The target was a DUF4298 domain-containing protein from Sphingobacterium, possibly just one domain of it: MKERIDNIIKMEDHLNKLQELVTEVEKMREKWAGAQIDFQELISYYNSSVWRDDVEAYDQGTIPSDVRCGVLSEDAIYNLIVEQHSLAIQLIKTAANILDN

The starting binder was an antibody Fv, numbered sequentially along each chain: VH: EVQLVESGGGLIQPGGSLRLSCVVSGFTVSSSVMSWIRQAPGKGLEWVSVILSSGIISYADSVKGRFTISRDSSQNTLYLQMNSLRAEDTAVYYCARLSRREDAWGQGTLVTVSS VL: DIQMTQSPSPLSASVGDRVTITCQASQDIMNFLNWYQQKPGKAPKLLIHDATILQAGVPSRFSGSGSGTDFTFTISSLQPEDIATYYCQQVLLLPLTFGGGTKVEIK

Computed backbone of the complex, before any changes:
Amino acid sequence: MKERIDNIIKMEDHLNKLQELVTEVEKMREKWAGAQIDFQELISYYNSSVWRDDVEAYDQGTIPSDVRCGVLSEDAIYNLIVEQHSLAIQLIKTAANILDN
Amino acid sequence: EVQLVESGGGLIQPGGSLRLSCVVSGFTVSSSVMSWIRQAPGKGLEWVSVILSSGIISYADSVKGRFTISRDSSQNTLYLQMNSLRAEDTAVYYCARLSRREDAWGQGTLVTVSS
Amino acid sequence: DIQMTQSPSPLSASVGDRVTITCQASQDIMNFLNWYQQKPGKAPKLLIHDATILQAGVPSRFSGSGSGTDFTFTISSLQPEDIATYYCQQVLLLPLTFGGGTKVEIK
Repeated sequence: MKERIDNIIKMEDHLNKLQELVTEVEKMREKWAGAQIDFQELISYYNSSVWRDDVEAYDQGTIPSDVRCGVLSEDAIYNLIVEQHSLAIQLIKTAANILDN
Repeated sequence: EVQLVESGGGLIQPGGSLRLSCVVSGFTVSSSVMSWIRQAPGKGLEWVSVILSSGIISYADSVKGRFTISRDSSQNTLYLQMNSLRAEDTAVYYCARLSRREDAWGQGTLVTVSS
Repeated sequence: DIQMTQSPSPLSASVGDRVTITCQASQDIMNFLNWYQQKPGKAPKLLIHDATILQAGVPSRFSGSGSGTDFTFTISSLQPEDIATYYCQQVLLLPLTFGGGTKVEIK
């Protein structure tokens, strides 16, 4: 009887933790999917002559010093493109592992 | 003046290990996208590994699990640790910066894996 | 992985000829494409980035065009010093794959 009760408690804990995890993953997935329009706008900017012109303006010191210009660094947008792609691949692998059983 | 100088190449037997170094001046390794690229004798360019300025690392499938890219900001140096070397790893190894503004490649260091 | 198919390989042309090299990506890479020149015994040299933009100091006879999956590298009038192998590289998605190269020779 004690062994049965201890196992039920353990399995209930597993269930609760996994239910919470699945909920949080879906919440983040929805936010991420919804952000793709903004992401495409960011990529378009990075690919454009406007970004190059803005970088030149930054280098010449014509942008006010209180304007945050992290988006004008050579690598910030590039890093995000690669990071998103890498994460998407890992999610595909994780999903494949789950379904393979 | 931008300069990348590779070292650590040489002759090694299969199964051996080497560590390549790339000493950089004129820019900061840790704020750059840095790559190792190799070229087997008489062959084309093959990308080996990259470390992004954010710290994300990736490897070609042919070296994954055997090679490790790293950097040391205090020495402004990029490294490639190569373990379990094989004959097909024989190549000139280049250190390079991926850049939309200025290209930078070292002159290469030769690694020969032969028994 | 993104495969980069480069053609022709090799290529022979006369001094003064227009030389055209093509590179095809297996999927859309926008304009994230570099062109390199490699002379024998030397490290590769970046000529063109973002598919169309010449590096400083690169002669104007070199040009690049295209976006998406189909890219073209052109030497408008081949010079003797342009004997080299030319490579494309996609730089959007890991792994950052190179084309197979095009060795340009004088007839």

The site was mostly helical. It combined aromatic and aliphatic target residues, including Tyr46, Trp51, Tyr78 and Val82, with charged ones, including Arg52, Asp59, Glu83 and the loop pair Glu74 and Asp75. All structures and changes in binding described here were computed, not measured.

## Round 1

Light-chain F32W and H49F lowered predicted affinity. Phe32 in CDR-L1 had packed against target Tyr46 and Asn47, while framework His49 had no steady contact. The variant could not be positioned confidently, leaving the cause open.

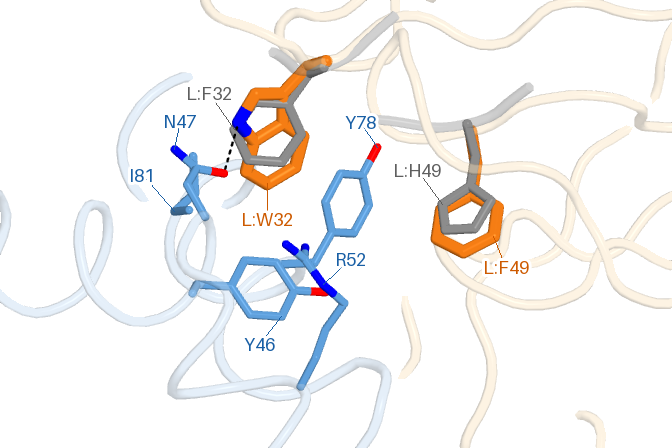
Light-chain F32W and H49F near target Tyr46, Asn47 and Arg52, with old side chains gray, new ones orange and target residues blue. Only one of the repeated predictions is pictured each time, with dashes for its possible hydrogen bonds; the text counts only contacts that most of the models share.

## Round 2

Predicted affinity fell with heavy-chain V33S and S99T plus light-chain I53T and L92P. Val33 and Ile53 had rested against target Tyr78 and Arg52, respectively, and Ser99 had hydrogen-bonded to Glu74. Smaller polar replacements may have weakened the packing, but no reliable pose emerged.

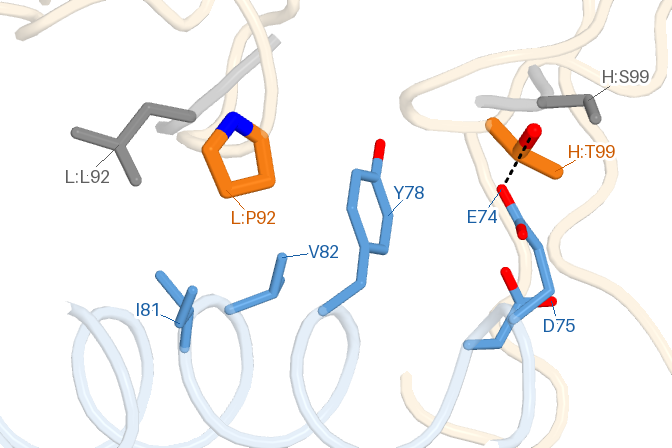
Heavy-chain S99T and light-chain L92P with target Glu74, Asp75, Ile81 and Val82.

## Round 3

Heavy-chain R100K with light-chain N31F, L92M and L96R also decreased predicted affinity. Arg100 in CDR-H3 had engaged target Tyr46 and Glu74, whereas the light-chain residues only grazed the target. The new binding geometry was too uncertain to implicate any one substitution.

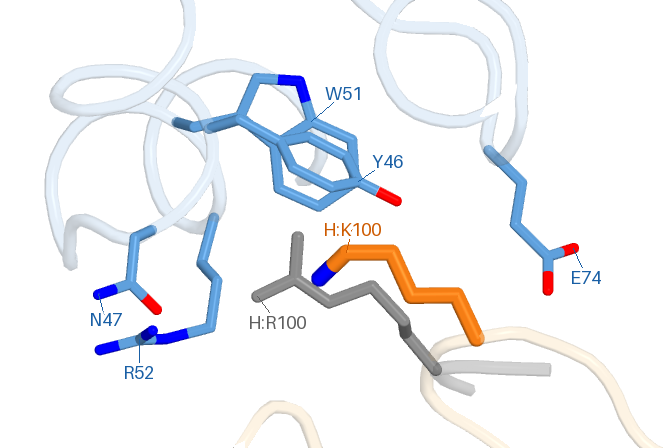
Heavy-chain R100K with target Tyr46, Trp51 and Glu74.

## Round 4

Heavy-chain I56L and light-chain N31K left predicted affinity essentially unchanged. Leucine lay against target Glu83 as its isomer had, and Lys31 gave up only a marginal contact with Asn47. The starting design was retained.

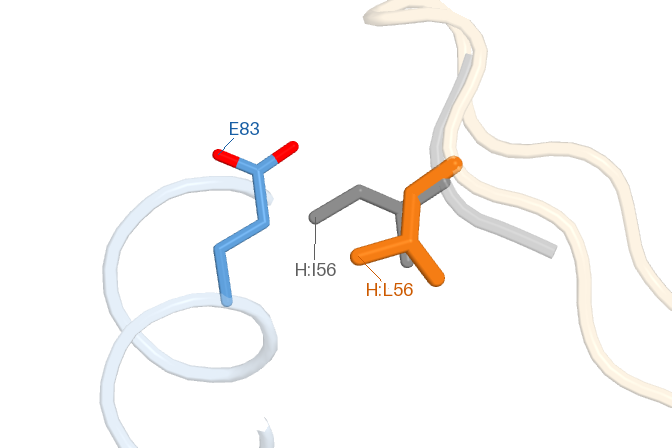
Heavy-chain I56L beside target Glu83.

## Round 5

Predicted affinity rose sharply with heavy-chain V33T, I56F, E102H and D103M. In CDR-H1, Thr33 exchanged valine's packing on target Tyr78 for a hydrogen bond to Asp75. In CDR-H2, the larger Phe56 extended its contact from Glu83 to Val82 and Ser86.

His102 and Met103 made little or no contact, but removing two CDR-H3 carboxylates may have eased repulsion from the acidic target loop. Their separate contributions were unknown, and all four substitutions were carried forward.

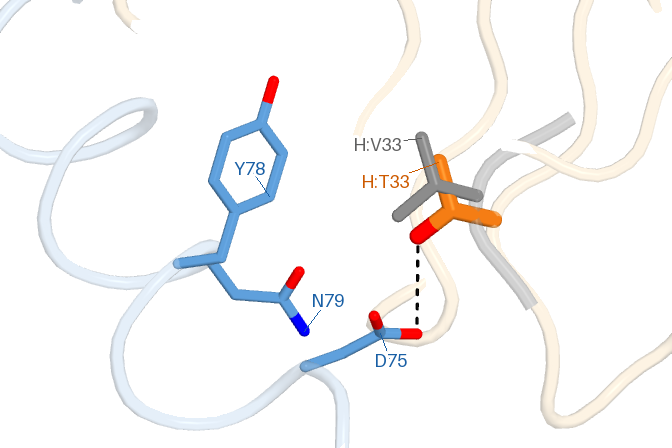
Heavy-chain V33T with target Asp75, Tyr78 and Asn79.

## Round 6

Heavy-chain F56N and light-chain D50W caused a large fall in predicted affinity. They removed the ring covering target Val82, Glu83 and Ser86, and a CDR-L2 salt bridge to Arg52. Either loss could have mattered, and the complex was not modelled convincingly.

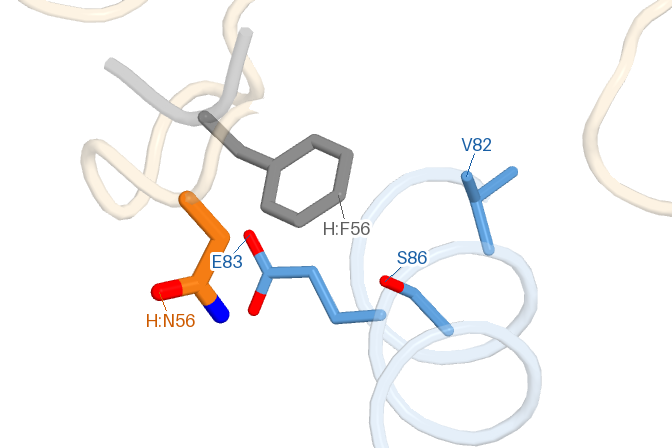
Heavy-chain F56N with target Val82, Glu83 and Ser86.

## Round 7

With heavy-chain S99G and light-chain H49R, predicted affinity increased. Gly99 lost serine's hydrogen bond to target Glu74, and Arg49 merely brushed Arg52.

The gains lay elsewhere in the heavy chain: Arg97 formed a salt bridge with Glu74, Leu52 reached Tyr78, and Arg100 packed on Trp51 and no longer sat near the like-charged Arg52. Glycine's flexibility may have let CDR-H3 settle differently. This became the best design so far.

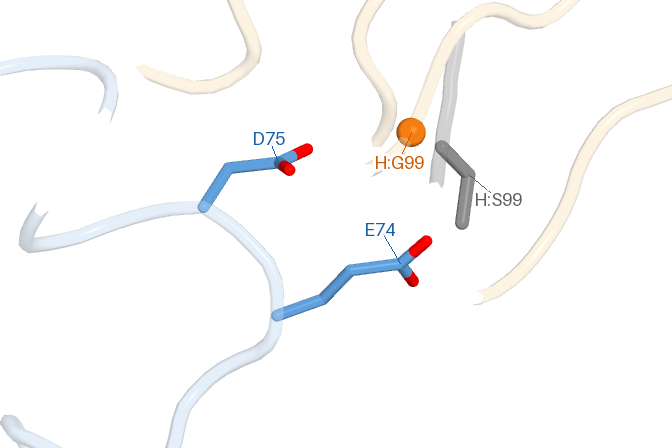
Heavy-chain S99G beside target Glu74 and Asp75.

## Round 8

Predicted affinity fell steeply after heavy-chain R100G and light-chain F32L. Arg100 had packed on target Tyr46, Trp51 and Glu74 and made several hydrogen bonds, whereas glycine scarcely reached the target. Leu32 also lost contact with Tyr46, so the pair probably left that aromatic patch uncovered.

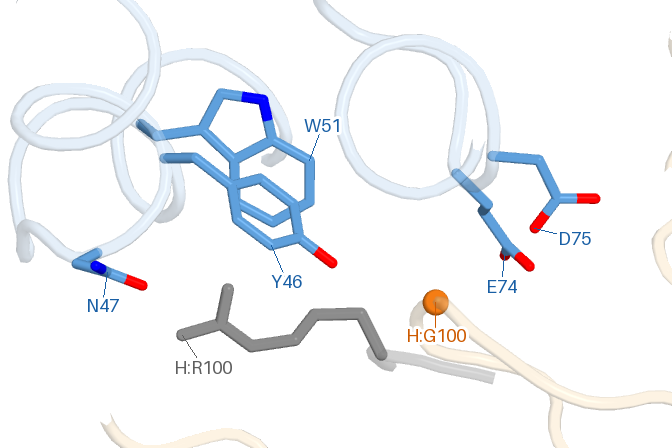
Heavy-chain R100G with target Tyr46, Trp51, Glu74 and Asp75.

## Round 9

Combining heavy-chain S53H and R101K with light-chain R49T and L93V decreased predicted affinity. Lys101 preserved the salt bridge to target Asp59 but lost arginine's contacts with Trp51 and Glu74, hinting that charge alone was insufficient. The other substituted positions kept their partners, although heavy-chain Leu52 and Phe56 lost some packing.

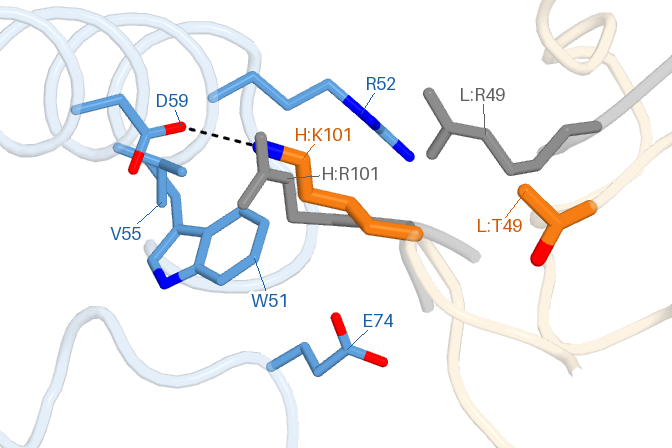
Heavy-chain R101K and light-chain R49T with target Trp51, Arg52, Asp59 and Glu74.

## Round 10

Heavy-chain R100Q alone greatly lowered predicted affinity relative to the best design so far. Glutamine still lay against target Tyr46, but lost the hydrogen bond to its backbone and the packing on Trp51 and Glu74. Arginine's length and flat, positive guanidinium group probably suited this aromatic and acidic surface better.

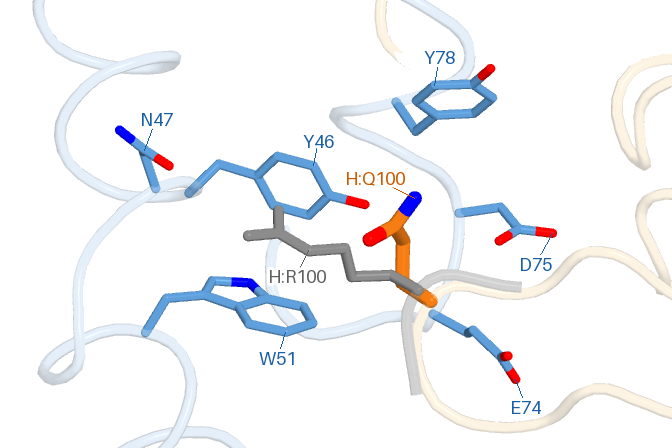
Heavy-chain R100Q with target Tyr46, Trp51 and Glu74.

## Round 11

A large decrease in predicted affinity followed heavy-chain L52A. This CDR-H2 leucine had nestled against target Tyr78, Asn79 and Val82. Alanine was presumably too short to fill that space, although its pose remained unresolved.

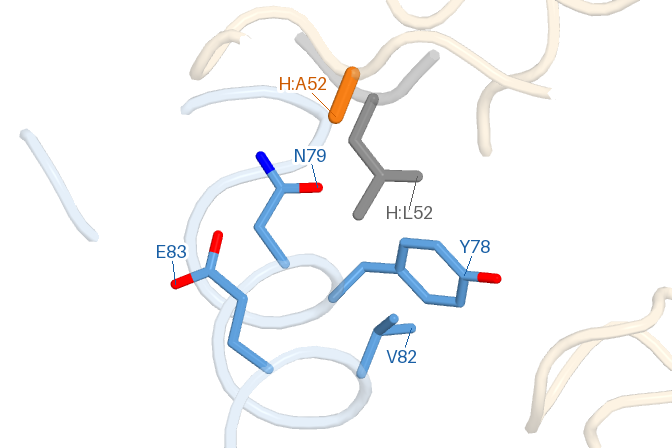
Heavy-chain L52A with target Tyr78, Asn79 and Val82.

## Round 12

Light-chain L94P increased predicted affinity. Proline kept leucine's contact with target Val82, while the nearby light-chain Val91 backbone gained a hydrogen bond to Tyr78. Heavy-chain Arg100 also hydrogen-bonded to Asn47, where light-chain Asn31 switched from hydrogen bonding to packing. Proline restricts the backbone and may have steadied CDR-L3. The substitution was kept.

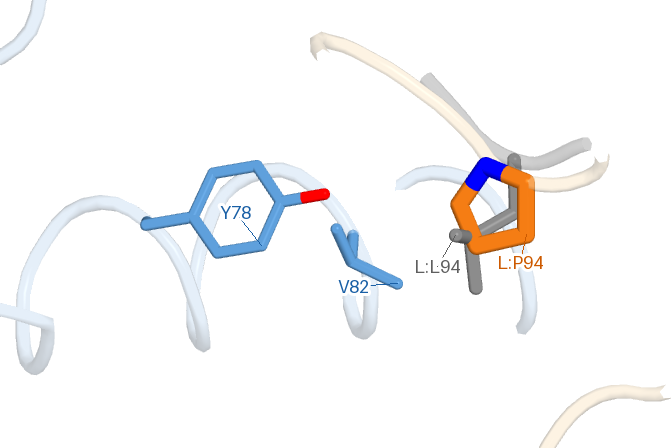
Light-chain L94P beside target Tyr78 and Val82.

## Round 13

Predicted affinity decreased with heavy-chain S32W. Serine had only skimmed target Asp75, whereas tryptophan pressed against Glu74. That glutamate lost its salt bridge to heavy-chain Arg97 and its packing with Arg100, though it gained a bridge to Arg101. The bulky ring apparently disturbed a more favorable arrangement.

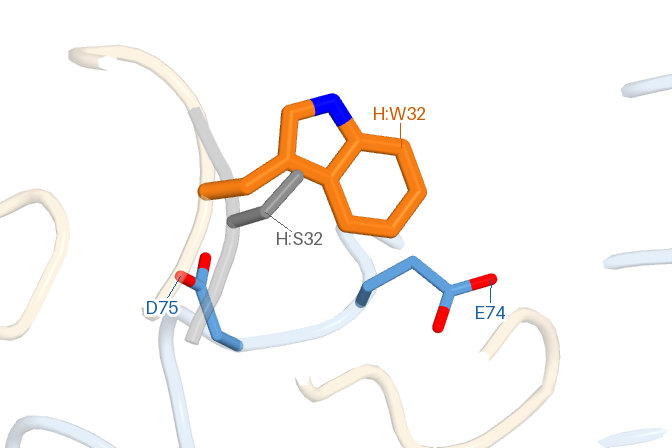
Heavy-chain S32W beside target Glu74 and Asp75.

## Round 14

Heavy-chain L52N made predicted affinity fall sharply. Asparagine gained a hydrogen bond to target Asn79 but lost leucine's packing on Tyr78 and Val82. Together with the alanine result, this suggested a need for hydrophobic bulk here.

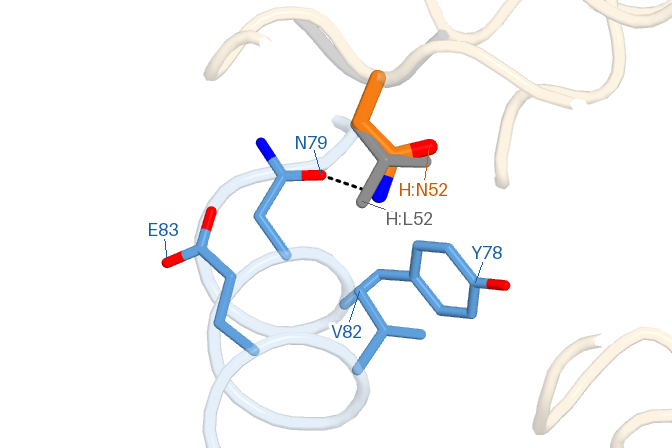
Heavy-chain L52N with target Tyr78, Asn79 and Val82.

## Round 15

Heavy-chain T33K and R100L, together with light-chain V91L and L93F, lowered predicted affinity. Lys33 traded the hydrogen bond to target Asp75 for one to Tyr78. Leu100 still covered Tyr46 and Trp51 but lost the hydrogen bonds to Asn47 and Asp75. Leu91 kept its backbone bond, and Phe93 spread from His85 onto Ile81 and Val82, but that extra packing seemingly did not offset the polar losses.

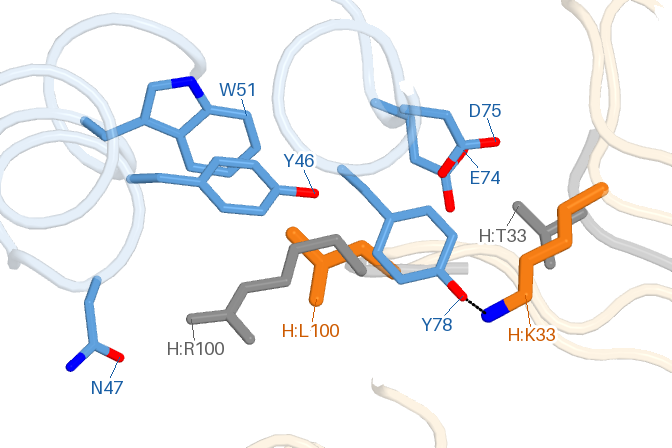
Heavy-chain R100L and T33K with target Tyr46, Asn47, Trp51, Asp75 and Tyr78.

## Round 16

Predicted affinity fell with heavy-chain S54I and R97T. Ile54 replaced a hydrogen bond to target Glu83 with packing on Asn79 and Glu83, while Thr97 lost the salt bridge to Glu74. Both substitutions removed a partner for a target carboxylate, a plausible cost despite new hydrogen bonds elsewhere.

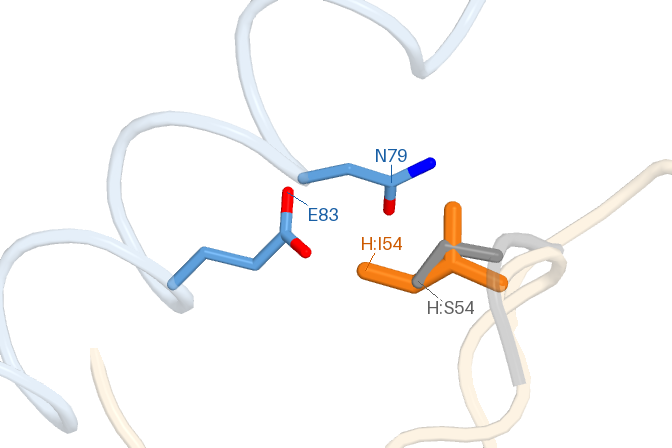
Heavy-chain S54I beside target Asn79 and Glu83.

## The final design and the target's preferences

The best design came from round 12 and carried heavy-chain V33T, I56F, S99G, E102H and D103M with light-chain H49R and L94P. Its interface was modelled confidently, and its predicted affinity was far above that of the starting design.

Final sequence: VH: EVQLVESGGGLIQPGGSLRLSCVVSGFTVSSSTMSWIRQAPGKGLEWVSVILSSGFISYADSVKGRFTISRDSSQNTLYLQMNSLRAEDTAVYYCARLGRRHMAWGQGTLVTVSS VL: DIQMTQSPSPLSASVGDRVTITCQASQDIMNFLNWYQQKPGKAPKLLIRDATILQAGVPSRFSGSGSGTDFTFTISSLQPEDIATYYCQQVLLPPLTFGGGTKVEIK

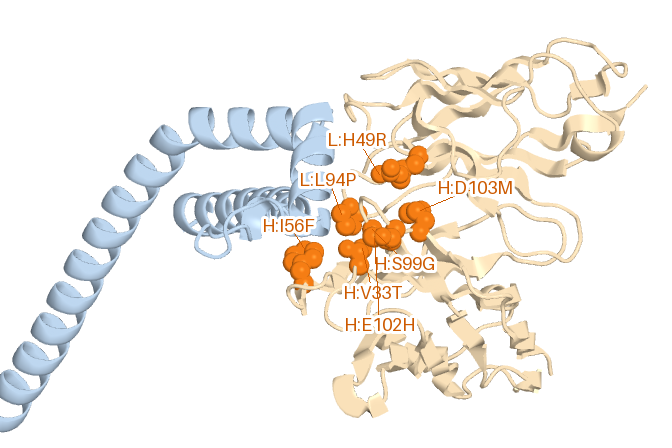
The final complex, with the target pale blue, the binder pale orange and side chains that differ from the start as orange spheres.

Single substitutions gave the clearest guidance. The predictions favored leucine at heavy-chain 52 against target Tyr78 and Val82, arginine at heavy-chain 100 spanning Tyr46, Trp51 and Glu74, and proline at light-chain 94 beside Val82.

Less directly, combined substitutions supported heavy-chain Phe56 over target Val82 to Ser86, light-chain Phe32 on Tyr46, and a flexible heavy-chain Gly99. They also favored heavy-chain donors and positive charges facing the target's acids: Thr33 for Asp75, Ser54 for Glu83, Arg97 and His102 for Glu74, and Arg101 for Asp59.

The predictions argued against small or polar residues at heavy-chain 52, replacing Arg100, a bulky ring at heavy-chain 32 and, more tentatively, acidic residues at heavy-chain 102 and 103.